Designing a nanobody against hemerythrin

The helical surface of hemerythrin considered here poses a mixed chemical problem. Hydrophobic side chains, which favor burial, lie beside charged ones, which are costly to take out of water unless they find a polar partner. A binder has to accommodate both.

The target sequence is: MPFDFKWKEEYSMHVQEIDQQHKKMIGMISDLFDSINKKDTKEKLGGILDELIKYAGYHFATEEKYFVLFNYENTEEHINEHHKFTAKVLDLQKKYLNHEIEISFELIDFLEDWLLYHLLESDKKYIKCFTEHGLK

The starting nanobody is: QVQLQESGGGLVQPGGSLRLSCAASGSISSIDPVGWYRQAPGKQREPVAISFPGGDIYYAEPVKGRFTISRDNAQNKVYLQMNSLKPEDTAVYYCWLLDRATSKSSWGQGTQVTVSS

Folding the sequences together gives this model.
Amino acid sequence: MPFDFKWKEEYSMHVQEIDQQHKKMIGMISDLFDSINKKDTKEKLGGILDELIKYAGYHFATEEKYFVLFNYENTEEHINEHHKFTAKVLDLQKKYLNHEIEISFELIDFLEDWLLYHLLESDKKYIKCFTEHGLK
Amino acid sequence: QVQLQESGGGLVQPGGSLRLSCAASGSISSIDPVGWYRQAPGKQREPVAISFPGGDIYYAEPVKGRFTISRDNAQNKVYLQMNSLKPEDTAVYYCWLLDRATSKSSWGQGTQVTVSS
Repeated sequence: MPFDFKWKEEYSMHVQEIDQQHKKMIGMISDLFDSINKKDTKEKLGGILDELIKYAGYHFATEEKYFVLFNYENTEEHINEHHKFTAKVLDLQKKYLNHEIEISFELIDFLEDWLLYHLLESDKKYIKCFTEHGLK
Repeated sequence: QVQLQESGGGLVQPGGSLRLSCAASGSISSIDPVGWYRQAPGKQREPVAISFPGGDIYYAEPVKGRFTISRDNAQNKVYLQMNSLKPEDTAVYYCWLLDRATSKSSWGQGTQVTVSS
């Protein structure tokens, strides 16, 4: 099956810093898909996953900083979503390193589904707050 | 359920210094934002200095260059060094922590800082 998760303008939060981070995450998921399709080594697959997890944490820290500074009304709910994702991917990474699972297209489906929800459902809610506080 | 207790407030002359300390009853994780807010008479509580994960630090414009936040996660403490104090810095200062594991904020009871000649 071809992988076609690419940036679309409907994913924009109208905040350049955030959009750049979302584009980077989409690219990392694409890189992981390509690596699985090429049957790259366990070491390379694990490295891409590790970098994606680290970057997701960096991205969440960026959003959460603005939630705090702008007193965003849905801060608690949104941070909980970030925590659930982080806990899930760290659990999968641990199982992968312990040889309990393999990195597969099912992981790609999870990552894509979560990121689309994050972009289209969760993050859209903070656009007004962020832009009213001057983020561009 | 982390409890926060501030200390180090008091009366000081303009140009003076104070160091606020905040002791936490539980662990302060490196992923938890921690910091200081203040509330002046007749005003809303506002952030003063916040230490974010990854080393990013916010300072409110009126305090930049004069205040320094630091954290000691091993001792579960947060500090605010306040130099070159001005009458405008008079407020109740609150220690604050966002516990990312529970998604809940904790607040101290506050410590009064009064800058007056």

All structures and binding effects described here are model predictions, not experimental results. Residues are numbered sequentially along each chain, with no antibody numbering scheme.

At the start, the nanobody's CDR2 loop sets Phe52, Asp56 and Tyr58 against the target patch formed by Lys65, Val68 and Leu69. In CDR3, Trp96 also meets target Val68, Arg100 pairs with target Glu64, and Ser103 lies against target Glu76 and Ile79. Each variant is made from, and compared with, the best design so far, called the parent sequence.

The first variant combines L98S and S103N in CDR3. Leu98 grazes target Val68 and Ile79, while Ser103 rests on Glu76 and Ile79. Predicted binding is greatly reduced, and the model cannot place the nanobody reliably. Lost hydrophobic bulk or crowding by asparagine could be responsible.

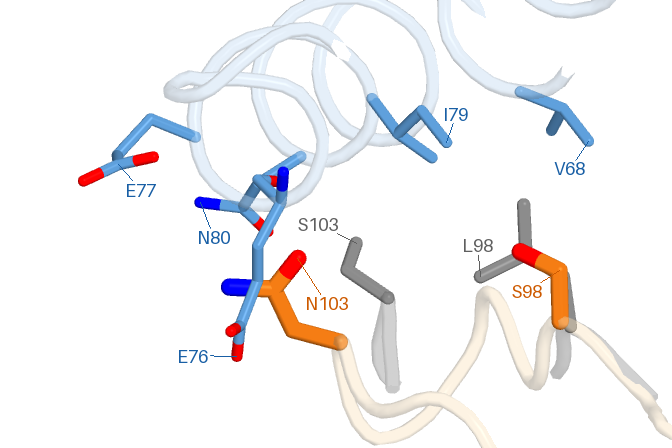
L98S and S103N are overlaid on the parent pose near target Val68, Glu76 and Ile79, with old side chains gray, new ones orange and target residues blue. Here and below, any dashes link polar atoms that lie close in one sampled model; the text goes by what most predictions agree on, which may be fewer bonds.

R100H replaces the arginine that forms a salt bridge with target Glu64. This variant is less likely to bind, by the model. Histidine makes a hydrogen bond to Glu64, but this shorter, mostly neutral side chain probably does not repay the loss of the charge pair.

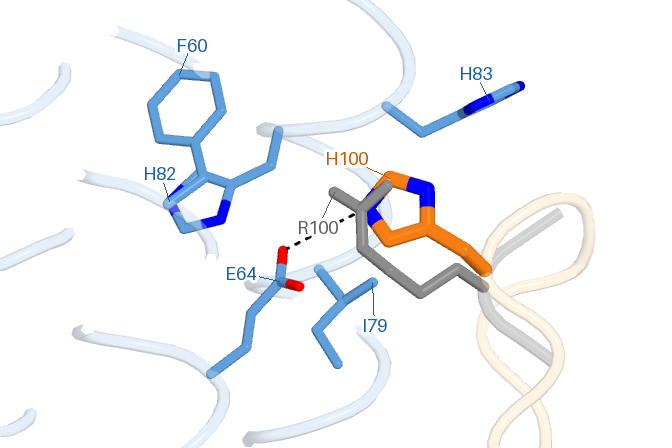
R100H is shown with target Glu64, Ile79 and His83.

S103A removes the hydroxyl from the serine lying against target Glu76 and Ile79. Predicted binding is improved, and the edit enters the parent sequence. Alanine touches the same residues, so the gain may come from presenting a plain methyl group to Ile79 without having to strip water from a hydroxyl.

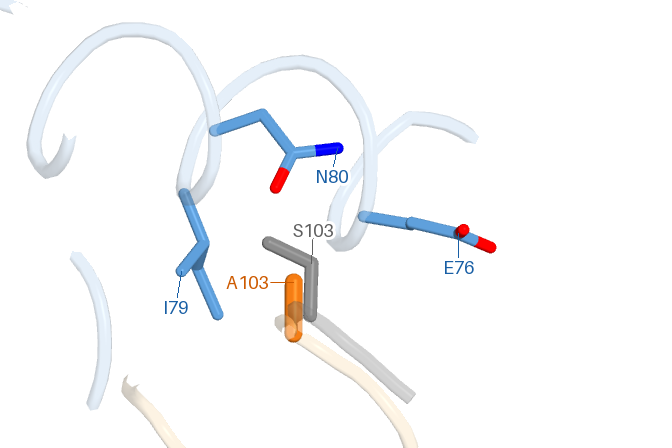
S103A is shown with target Glu76, Ile79 and Asn80.

Next, Y58V shortens the CDR2 residue that leans on target Leu69, and A101H enlarges a CDR3 residue that skims target His83. Predicted binding is sharply reduced, with no dependable arrangement of the complex. Valine may fall short of Leu69, or the new histidine may be too bulky; the pair cannot distinguish these explanations.

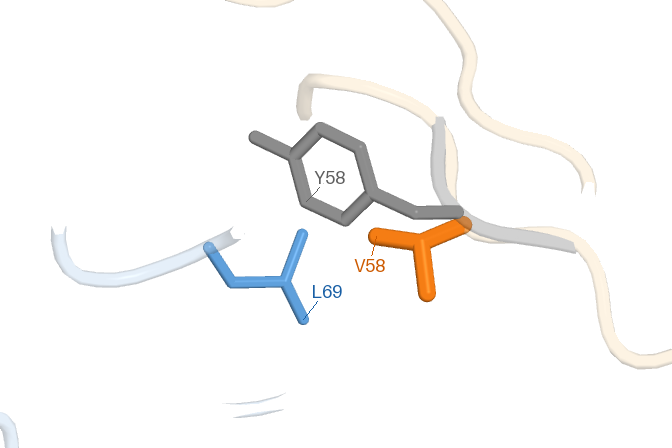
Y58V is overlaid on the parent pose beside target Leu69.

A101G deletes the methyl group of the alanine near target His83. Predicted binding is essentially unchanged, and alanine stays. Glycine makes no lasting contact with the target, suggesting that the light touch on His83 contributes little in this parent sequence.

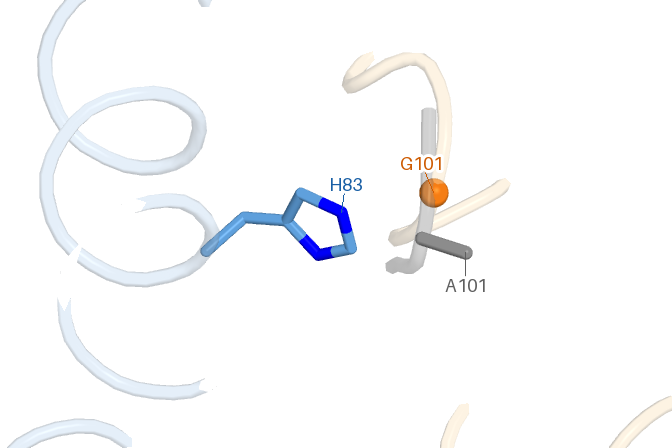
A101G is shown with target His83.

Y58H exchanges the tyrosine ring on target Leu69 for a smaller one. The variant is about as likely to bind, by the model, and tyrosine is retained. Histidine still lies against Leu69, so a flat ring may be enough here, even without the tyrosine hydroxyl.

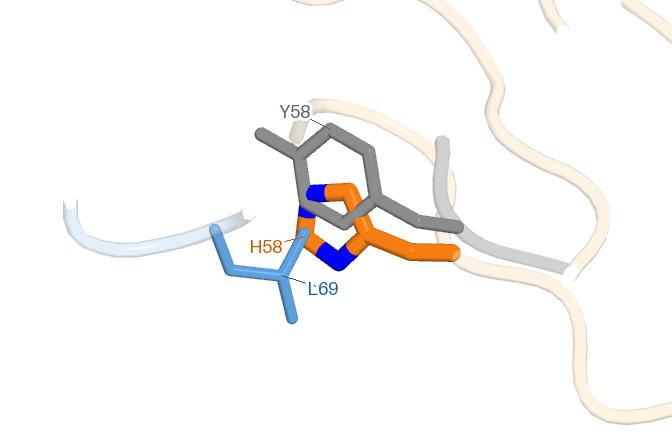
Y58H is shown with target Leu69.

F52S and A103Q alter both contacting loops. Phe52 spans target Lys65, Val68 and Leu69, and Ala103 meets Glu76 and Ile79. Predicted binding is greatly reduced, and the nanobody's placement becomes uncertain. Serine would be a poor cover for the hydrophobic patch and glutamine might not fit, but neither effect is isolated.

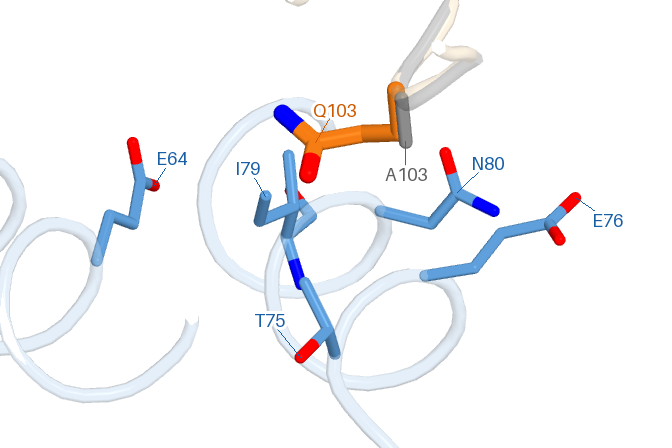
A103Q is overlaid on the parent pose near target Glu76, Ile79 and Asn80.

Another variant joins L98V, at the leucine just reaching target Val68 and Ile79, with A103N, at the alanine against Glu76 and Ile79. It is far less likely to bind, by the model, and yields no trustworthy pose. Both variants with Asn103 fare badly, but both also replace Leu98, so asparagine alone cannot be blamed.

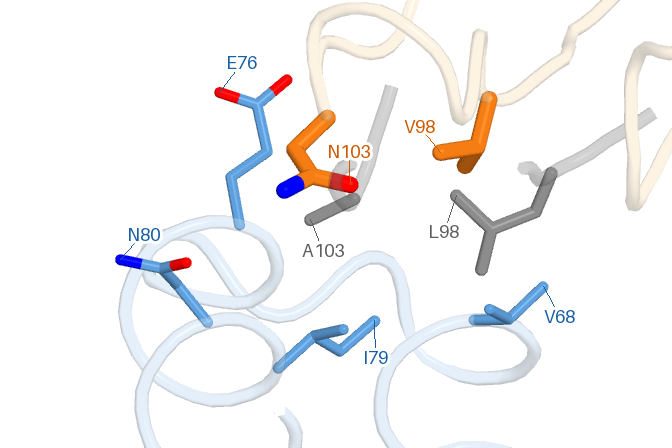
L98V and A103N are shown with target Val68, Glu76 and Ile79.

R100Y puts an aromatic ring in place of the arginine that lies against target Glu64 and pairs with its charge. Predicted binding is improved, and the parent sequence now carries S103A and R100Y. Tyrosine hydrogen bonds to Glu64, nestles against Glu64, Ile79 and His83, and makes a backbone hydrogen bond with His83. This broader contact probably outweighs the lost salt bridge, whereas histidine at this position offered only the bond to Glu64.

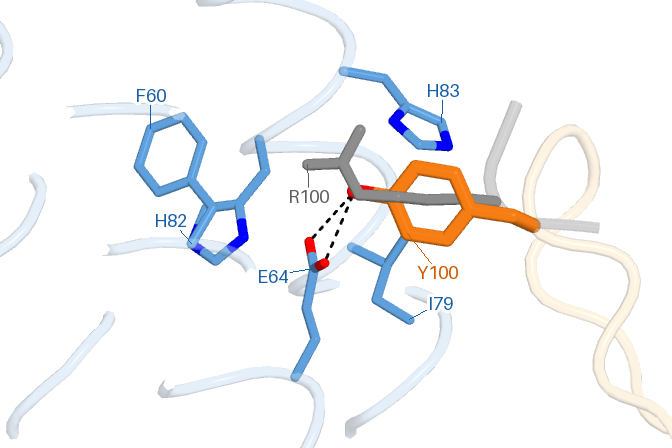
R100Y is shown with target Glu64, Ile79 and His83.

I31K places a charge at a CDR1 position with no persistent target contact, while A101S adds a hydroxyl to the alanine skimming target His83. Together they leave predicted binding much reduced. Lys31 does not engage the target and Ser101 still only brushes His83, so the contacts do not explain the loss.

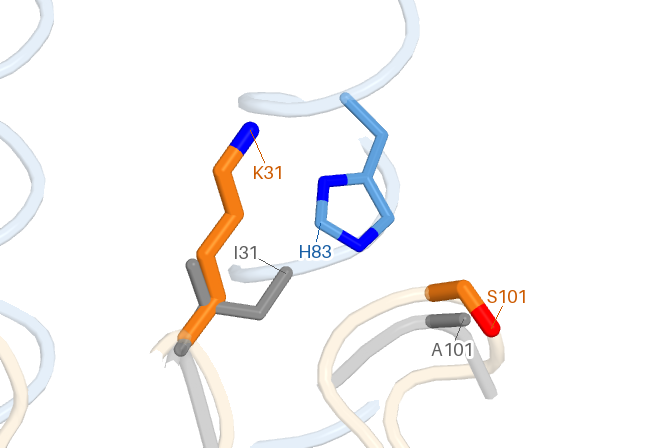
The variant with I31K and A101S is shown with target His83.

D56E lengthens the CDR2 aspartate that forms a salt bridge with target Lys65, and L98Y enlarges the leucine near Val68 and Ile79. By the model, this variant is much less likely to bind, and no reliable complex emerges. Glutamate keeps the charge but may misplace it, or tyrosine may crowd the interface.

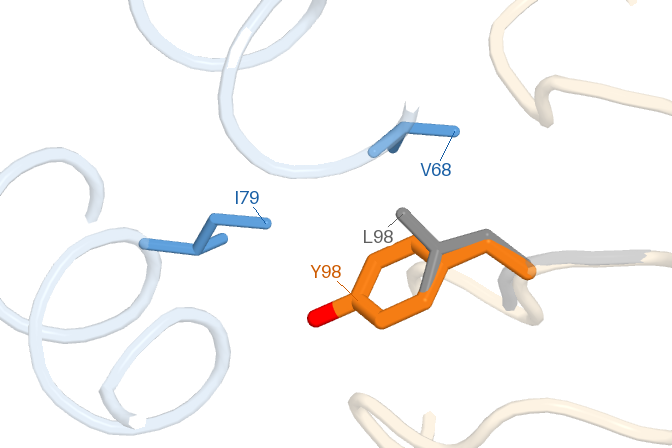
L98Y is overlaid on the parent pose near target Val68 and Ile79.

A101S is then made alone, again at the alanine lightly touching target His83. Predicted binding is greatly reduced, so this edit suffices to account for the loss seen when it accompanied I31K. The faint His83 contact persists and offers no explanation. Since glycine was tolerated, the added hydroxyl may disturb the loop, although glycine was tested before Tyr100 was present.

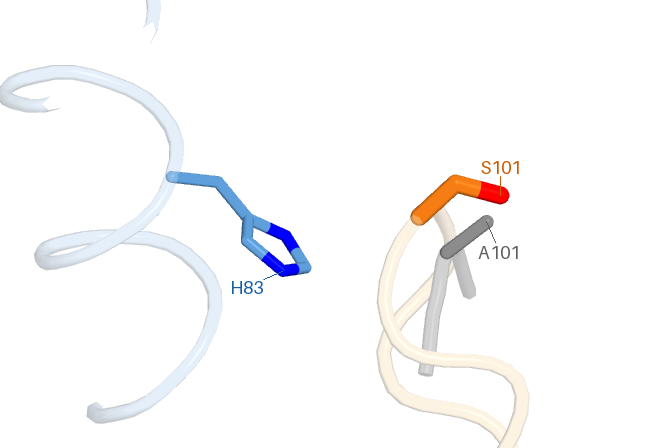
A101S is shown with target His83.

F52L and Y58D remove the aromatic rings of CDR2, the first covering target Lys65, Val68 and Leu69, the second adjoining Leu69. Predicted binding is steeply reduced, and the model settles on no clear pose. Leucine may cover the patch less well, and aspartate is an unpromising neighbor for the target's leucine, but their shares are unknown.

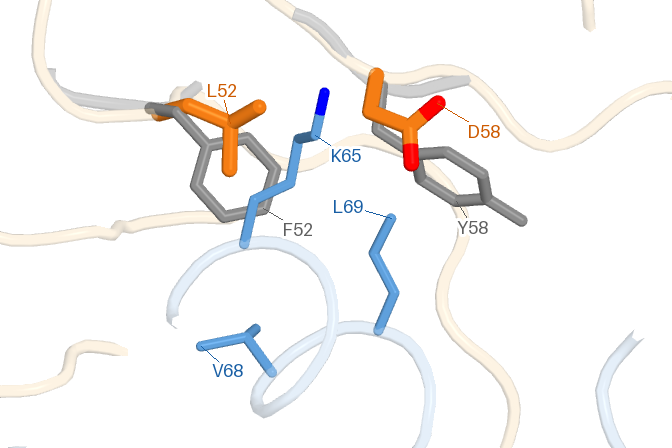
F52L and Y58D are overlaid on the parent pose with target Lys65, Val68 and Leu69.

D99K reverses the charge of a CDR3 aspartate that has no stable contact with the target. The variant is less likely to bind, by the model. Lysine finds no partner on the target either, so the effect is presumably indirect, perhaps through the shape of the loop carrying Tyr100.

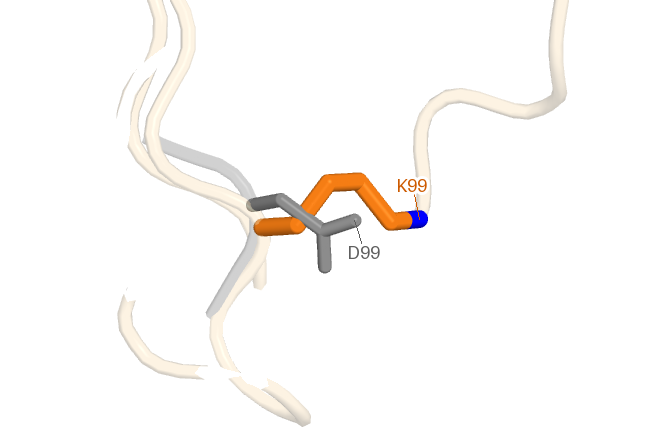
D99K is shown, with no target residue close enough to draw.

F52I changes only the phenylalanine spread over target Lys65, Val68 and Leu69. Predicted binding is greatly reduced, and the complex is again poorly defined. Hydrophobicity alone appears insufficient: isoleucine branches near the backbone and probably cannot reproduce the ring's broad face. This reading also fits the paired variants containing serine or leucine here.

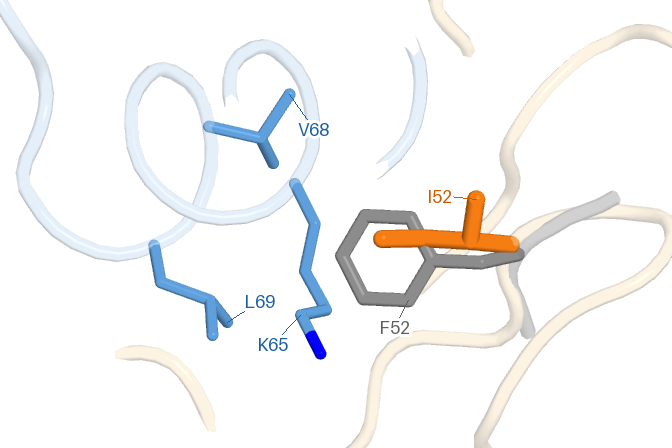
F52I is overlaid on the parent pose with target Lys65, Val68 and Leu69.

I31K now appears with G55D in CDR2; neither original residue holds a contact with the target. Predicted binding is improved, and both edits are kept. Neither Lys31 nor Asp55 engages the target steadily, so direct contacts leave the gain unexplained. Loop conformation or longer-range electrostatics may contribute, and neither edit can be credited alone.

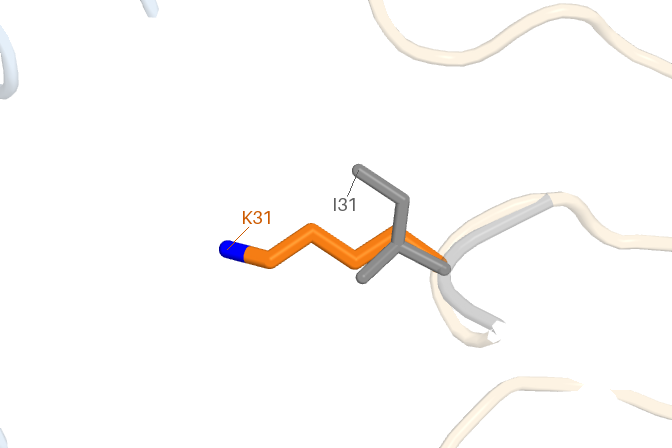
I31K is shown, with no target residue near enough to draw.

This variant is the best design overall. It carries I31K, G55D, R100Y and S103A, has a confidently modelled interface, and is far more likely to bind than the starting nanobody, by the model. Its unedited Lys104 also lies against target Glu76 and forms a salt bridge with it.

The final sequence is: QVQLQESGGGLVQPGGSLRLSCAASGSISSKDPVGWYRQAPGKQREPVAISFPGDDIYYAEPVKGRFTISRDNAQNKVYLQMNSLKPEDTAVYYCWLLDYATAKSSWGQGTQVTVSS

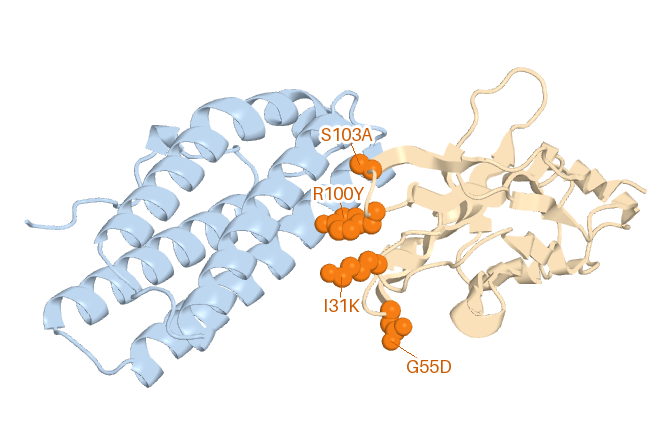
The final complex shows the target in pale blue and the nanobody in pale orange, with side chains that differ from the start as orange spheres.

Against this target, the predictions favor aromatic cover for the hydrophobic residues, with polar partners for the neighboring charges. Binder Phe52, Trp96 and a ring at position 58, tyrosine or histidine, cover target Val68 and Leu69. Position 100 favors tyrosine, which reaches target Ile79 and His83 while hydrogen bonding to Glu64, and position 103 favors small, nonpolar alanine. Binder Asp56 and Lys104 complement target Lys65 and Glu76, although their contributions, like that of Trp96, are not tested in isolation.

The predictions argue against isoleucine at binder position 52, lysine at 99, histidine at 100 and serine at 101. Paired edits suggest, less firmly, keeping Leu98, avoiding amide side chains at 103 and retaining Lys31 with Asp55. Even positions with little or no target contact deserve care, since they can move predicted binding in either direction.